A tryptophan in a helix, joined by a second in a strand, marked the binding site on the target, a MmcQ/YjbR family DNA-binding protein from Sinorhizobium. The binder was a nanobody, numbered here sequentially rather than by an antibody convention. All structures and effects on binding came from computational prediction, and none was measured in a laboratory.

Target sequence: MLTAEIEKLALSLPGTQENAHFGARDFRVGNRIFMTLPEAGRAVFKFTPDQQRMLLETEPGVCAAVPGGWGARGWTSLYFVGADNELIRQSMETAWRNVAPRRLAIKSGDH

Starting nanobody: EVQLVESGGGVVQPGGSLRLSCAASGFTISRYSMYWYRQAAGIERELIASIETDGTTWYVDSVKGRFTISRDNSENTMYLQMNSLRAEDTGLYYCAKTREKNPEWPPLHPGFYYWGQGTLVTVSS

This is the structural model for those sequences.
């Protein structure tokens, strides 16, 4: 998946906005960051430690914990050039759900 | 003005030890997470150790068990004790502090940090 496709996919998630901070791009919902793009070919997702552990065990070739305390708290790199498109989509939605306001996380079909 | 000054680098044989210091001024070191990075020739800077405000430490696997990060809050100084040094430990060692006190996401871009000037460590026989 190309970087432009990652950006488009992220912005398709309800309430998602892109911002920049110290030259790095971030993607937010409810003013909480769920994804950043620190460099070409790498996305960083806000996972829980349990979600990170599962991903690291199942996909060790395309992901790694962010170094330091951030990784210990669940922040995880995904190298999306080598990753399956469905893995990228699932990872992004998982990260989005971790920070999305409760109202947005409920499927729109109920209202 | 924030300043970080590394010292303690030098030439050492494999298996030897060095202690690096990072003298901080312009801020209180205990109020920030502090970091040691190293840079080998031709490679990007690599985070090798960190110490959080509550004293929690982290080490990259290649140095775990050999390196110890610590700080002395009364001297406003951070340390890196390096034991069992190997040739692959050769490089410039930098201490770093984030620009923000409580960043909300991982500061992975160099622009998120104040950097020291670096101290050279050479491990050779």
């Amino acid at each position: 998946m190309l970087t432009a496709e990652i950006e488009k996919l992220a912005l398709s998630l309800p309430g998602t906005q892109e911002n920049a901070h110290f030259g790095a791009r971030d993607f937010r919902v409810g003013n909480r960051i769920f994804m950043t793009l620190p460099e070409a070919g790498r996305a960083v997702f806000k996972f829980t430690p349990d979600q990170q552990r599962m991903l690291l065990e199942t996909e060790p070739g395309v992901c790694a914990a962010v170094p330091g305390g951030w990784g210990a708290r669940g922040w995880t790199s995904l190298y999306f050039v080598g990753a399956d498109n469905e893995l990228i989509r699932q990872s992004m939605e998982t990260a989005w759900r971790n920070v999305a306001p409760r109202r947005l996380a409920i499927k729109s079909g109920d209202h | 003005e924030v300043q970080l000054v590394e010292s303690g680098g030098g030439v050492v044989q494999p298996g030897g030890s060095l202690r690096l210091s990072c003298a901080a001024s312009g801020f209180t070191i205990s109020r920030y997470s502090m970091y040691w990075y190293r840079q080998a020739a031709g490679i990007e800077r690599e985070l090798i150790a960190s110490i959080e405000t509550d004293g929690t430490t982290w080490y990259v696997d290649s140095v775990k068990g050999r390196f110890t990060i610590s700080r002395d809050n009364s001297e406003n100084t951070m340390y890196l004790q390096m034991n069992s040094l190997r040739a692959e430990d050769t490089g410039l060692y930098y201490c770093a502090k984030t620009r923000e006190k409580n960043p909300e996401w991982p500061p992975l871009h160099p622009g998120f940090y104040y950097w020291g000037q670096g101290t050279l460590v050479t491990v050779s026989s």

In the starting model, the nanobody's third binding loop, CDR3, lay across those tryptophans, W70 and W75, and also reached target H21, F22, P38 and V66. CDR2 and framework residue L47 met the target loop around P67. Each round made two replacements in the parent, the best design up to that point.

## Round 1: positions 106 and 107

Replacing P with N at position 106 and P with L at position 107 was predicted to be severely damaging. In the parent, P106 rested against target V66, W70 and W75, and P107 against W70. The variant could not be placed reliably, perhaps because the prolines had both stiffened CDR3 and offered nonpolar rings to the tryptophans.

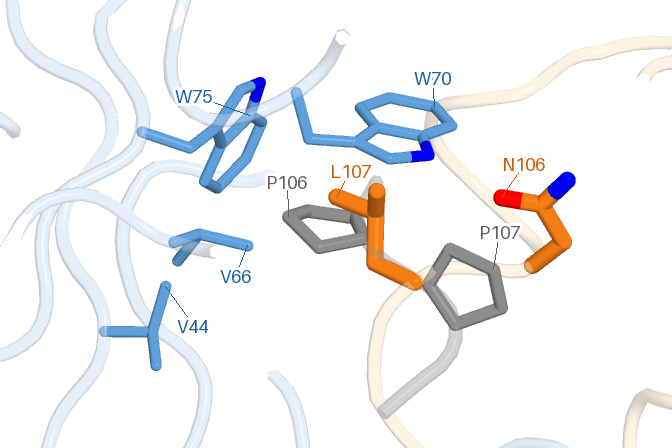
P to N at position 106 and P to L at position 107, overlaid on the parent's pose near target V66, W70 and W75, with old side chains gray, new ones orange and target residues blue. Here and below, any dashes link polar atoms that lie close in one sampled model; only those that persist from model to model count as bonds in the text.

## Round 2: positions 106 and 112

P to G at position 106, with F to K at position 112, was also predicted to be very damaging, and left no dependable binding mode. Glycine removed the ring that had met the target tryptophans, while lysine put a charge where F112 had touched target H21, F22 and A24. Either could have been responsible.

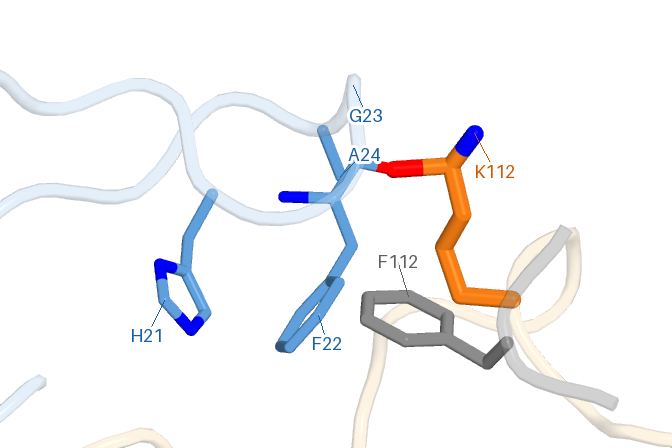
F to K at position 112, beside target H21, F22 and A24.

## Round 3: positions 58 and 108

W to L at position 58 and L to F at position 108 did heavy damage to predicted binding. W58 in CDR2 had covered target P67 and G68, and L108 in CDR3 had contacted target P38 and V66. The new complex was uncertain, but leucine may have covered too little of the loop, or phenylalanine may have been too bulky.

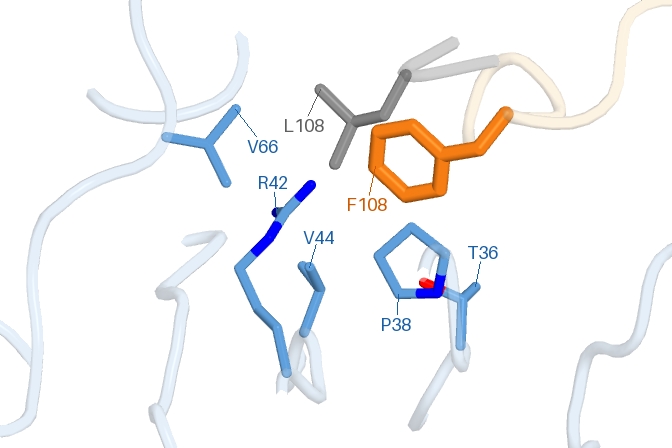
L to F at position 108, near target P38, V44 and V66.

## Round 4: positions 50 and 112

S to L at position 50, with F to Q at position 112, was predicted to be advantageous, and this variant became the parent. In CDR2, S50 had only grazed target G68 and G69, whereas L50 settled against P67, a suitable nonpolar partner. Q112 kept the contact with target A24 but gave up H21 and F22.

Elsewhere, binder E52 exchanged its salt bridge with target R73 for a hydrogen bond to the backbone of G69. Binder L108 gained target V44, and binder H109 gained target P38. The added packing plausibly helped, although neither replacement could be credited alone.

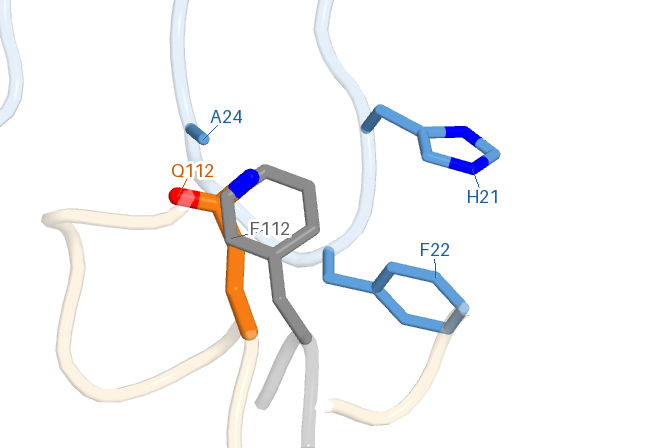
F to Q at position 112, with target H21, F22 and A24.

## Round 5: positions 105 and 112

The prediction for W to L at position 105 and Q to L at position 112 was strongly damaging. W105 had spanned target H21, I33, T36 and W75, and Q112 had touched A24. Both leucines offered nonpolar surface, yet no trustworthy arrangement emerged, and the contacts did not settle why.

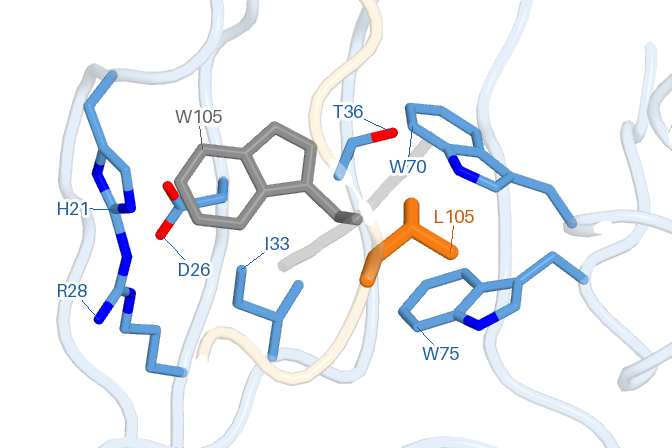
W to L at position 105, among target H21, I33, T36 and W75.

## Round 6: positions 50 and 52

In CDR2, L to Y at position 50 and E to H at position 52 were predicted to be highly damaging. The parent's L50 lay against target P67, and E52 hydrogen-bonded to the G69 backbone. Two aromatic rings may have fitted poorly so close to the target's main chain, though the variant's placement was too doubtful to confirm this.

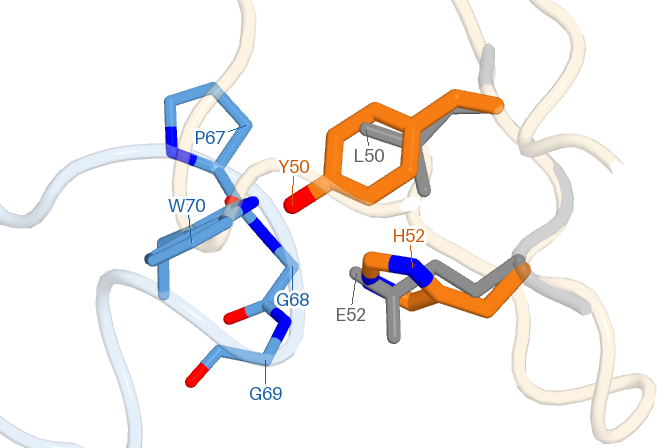
L to Y at position 50 and E to H at position 52, overlaid on the parent's pose beside target P67, G68 and G69.

## Round 7: positions 103 and 106

Severe damage was predicted for P to Y at position 103 combined with P to I at position 106. Both prolines had touched target W70, and P106 also met V66 and W75. No reliable complex resulted, suggesting that larger hydrophobic side chains did not make up for the shape or rigidity of these prolines.

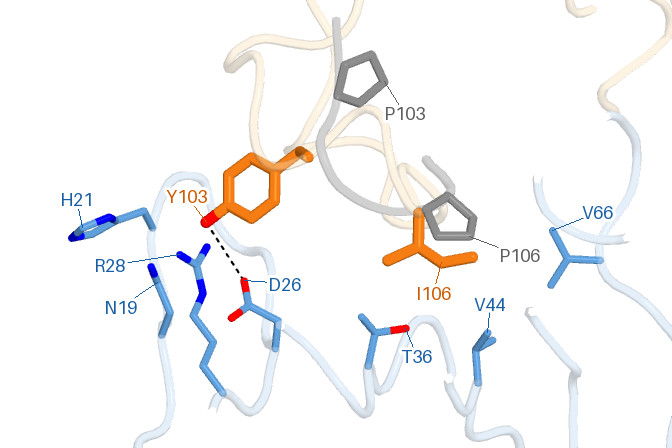
P to Y at position 103 and P to I at position 106, with target H21, R28, V44 and V66.

## Round 8: positions 52 and 108

E to Y at position 52, paired with L to V at position 108, was computed to be very damaging, with the docking left unresolved. Tyrosine removed the carboxylate that had faced the target G69 backbone. Valine, shorter than leucine, may have struggled to reach target P38, V44 and V66 together.

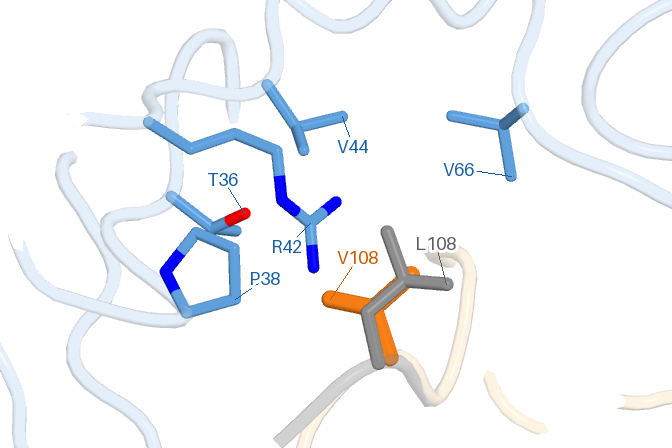
L to V at position 108, near target P38, V44 and V66.

## Round 9: positions 52 and 105

Predicted binding suffered badly from E to N at position 52 and W to L at position 105. The parent residues had bonded to target G69 and covered the patch around I33, respectively, and no credible new contacts could be assigned. Asparagine can form hydrogen bonds but is shorter than glutamate and uncharged; its effect could not be separated from that of L105.

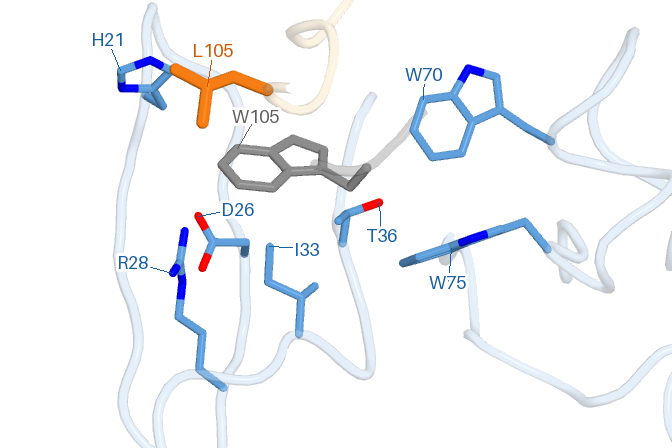
W to L at position 105, overlaid on the parent's pose near target H21, I33 and W75.

## Round 10: positions 105 and 106

W to I at position 105 and P to A at position 106 were predicted to be severely damaging. These neighbours had both contacted target W75, and the variant had no well-defined position. A branched isoleucine beside an alanine lacking proline's backbone constraint may have reshaped this part of CDR3.

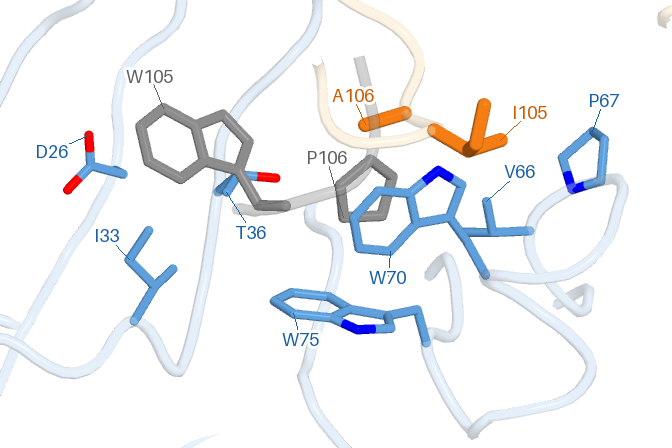
W to I at position 105 and P to A at position 106, overlaid on the parent's pose by target I33, V66, W70 and W75.

## Round 11: positions 106 and 109

P to G at position 106, together with H to P at position 109, came out as highly damaging in the prediction. H109 had lain against target G23, A24 and P38, and P106 against V66 and the tryptophans. Loosening the backbone at one point and restricting it at another could have distorted the loop, but no dependable structure showed this.

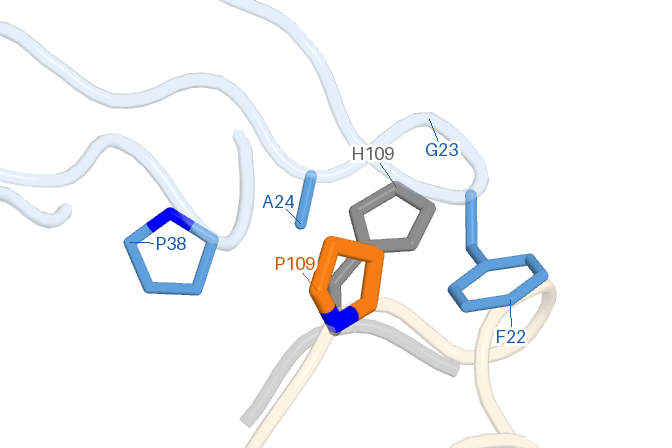
H to P at position 109, overlaid on the parent's pose beside target G23, A24 and P38.

## Round 12: positions 58 and 106

For W to R at position 58 with P to Y at position 106, the predicted damage was large, and the binding geometry was uncertain. A flexible, charged side chain replaced the flat ring over target P67 and G68. Tyrosine probably also needed more room than proline had occupied beside target V66, W70 and W75.

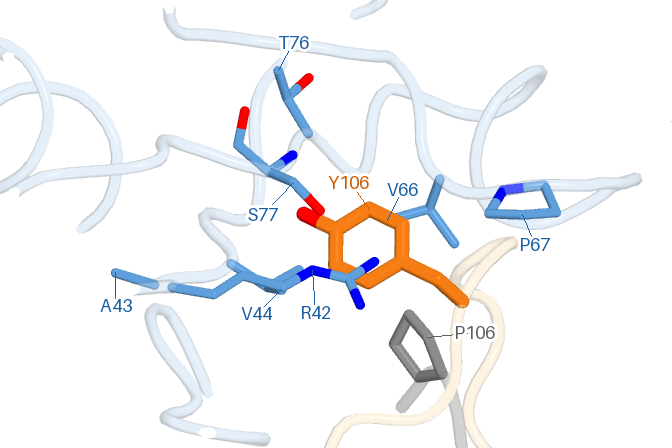
P to Y at position 106, overlaid on the parent's pose near target V44, V66 and P67.

## Round 13: positions 105 and 113

W to G at position 105 and Y to F at position 113 were predicted to be advantageous, and both were carried into the new parent. W105 had pressed against target H21, I33, T36 and W75, whereas G105 only brushed I33, W70 and W75. Position 113 made no consistent target contact before or after.

The contacts did not explain the gain. Glycine may have allowed a backbone turn less accessible to tryptophan, leucine or isoleucine, or F113 may have acted within the nanobody. In either case, the extensive packing of W105 was dispensable in this model.

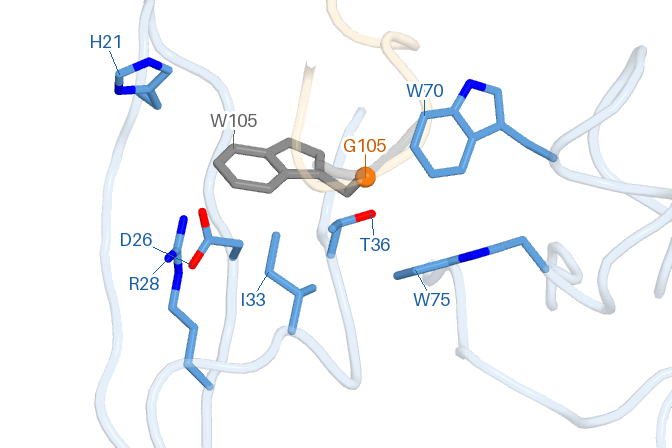
W to G at position 105, with target H21, I33, T36, W70 and W75.

## Round 14: positions 104 and 106

E to L at position 104 and P to V at position 106 were predicted to be strongly damaging. In the parent, E104 formed a salt bridge with target R28, which leucine could not supply. Valine approximated proline's size but lacked the ring that had met target W70 and W75, and the variant found no convincing fit.

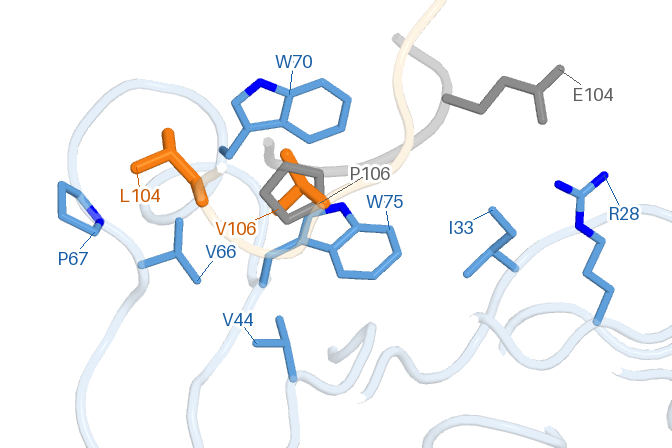
E to L at position 104 and P to V at position 106, near target R28, V66, W70 and W75.

## Round 15: positions 99 and 103

R to L at position 99, with P to I at position 103, was predicted to be damaging, though less so than the earlier losses. L99 touched target F22 as arginine had, and I103 lay against W70, which proline only skimmed in this parent. Closer contact therefore did not ensure a better design. Losing arginine's charge or proline's rigidity may have outweighed it.

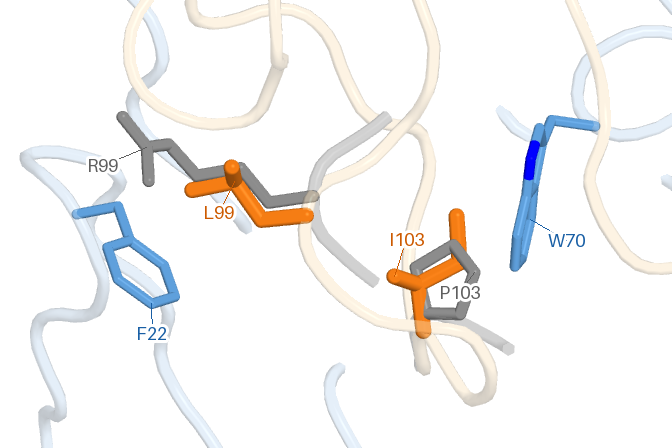
R to L at position 99 and P to I at position 103, with target F22 and W70.

## Round 16: positions 104 and 106

Heavy damage was predicted from E to V at position 104 and P to F at position 106, with no reliable placement. Valine removed the charge that had paired with target R28. Phenylalanine could in principle stack against target W70 or W75, but may have been too large for the space P106 had filled.

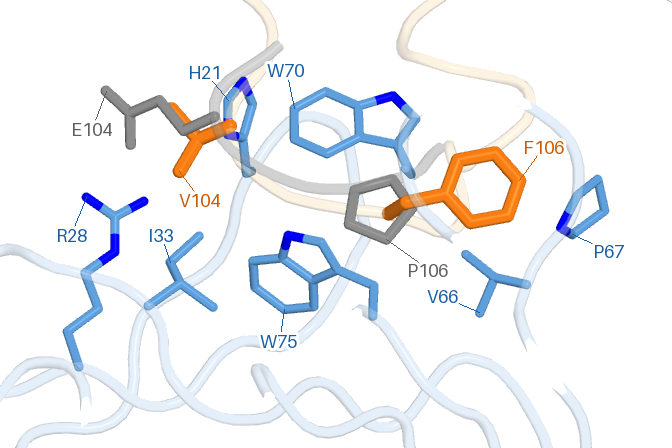
E to V at position 104 and P to F at position 106, beside target R28, V66, W70 and W75.

## Round 17: positions 105 and 106

G to Y at position 105 and P to E at position 106 were predicted to be severely damaging. Tyrosine restored bulk where glycine had hardly met the target, and glutamate brought a charge to the position facing V66, W70 and W75. Burying that charge would probably be costly, although the modelled complex was too uncertain to show it.

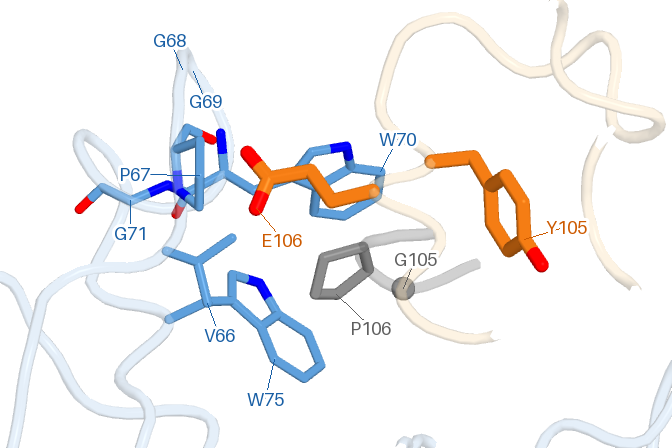
G to Y at position 105 and P to E at position 106, overlaid on the parent's pose near target V66, W70 and W75.

## The resulting design and the target's preferences

The best design was the parent from round 13, predicted to be far better than the start. It carried S to L at position 50, W to G at position 105, F to Q at position 112 and Y to F at position 113, and its interface was modelled with confidence.

Final nanobody: EVQLVESGGGVVQPGGSLRLSCAASGFTISRYSMYWYRQAAGIERELIALIETDGTTWYVDSVKGRFTISRDNSENTMYLQMNSLRAEDTGLYYCAKTREKNPEGPPLHPGQFYWGQGTLVTVSS

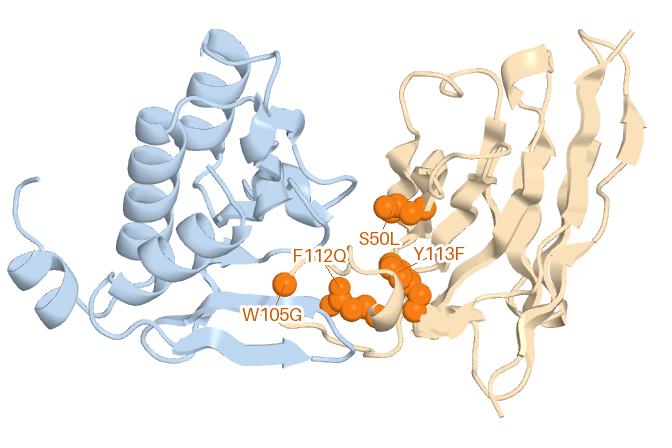
The whole final complex, with the target pale blue, the binder pale orange and side chains that differ from the start as orange spheres.

The predictions favored a compact nonpolar core in CDR3: P106 against target V66, W70 and W75, P107 against W70, and a medium-sized aliphatic L108 across P38, V44 and V66. Beside it, the binder's hydrophobic L47, L50 and W58 covered target P67. Acidic binder residues supplied the polar links, E52 to the G69 backbone, E100 to H21 and E104 to R28. Binder R99, H109 and Q112 lined the target stretch from F22 to A24, and glycine suited position 105, at least alongside F113.

The predictions disfavored every variant that lost P106, whether to a small, branched, aromatic, polar or charged residue, as well as those that replaced E52, W58, E104 or L108. Because replacements always came in pairs, these individual preferences remained inferences. Overall, the models favored keeping the proline-rich loop and its acidic contacts, and avoiding extra bulk or charge against the target's two tryptophans.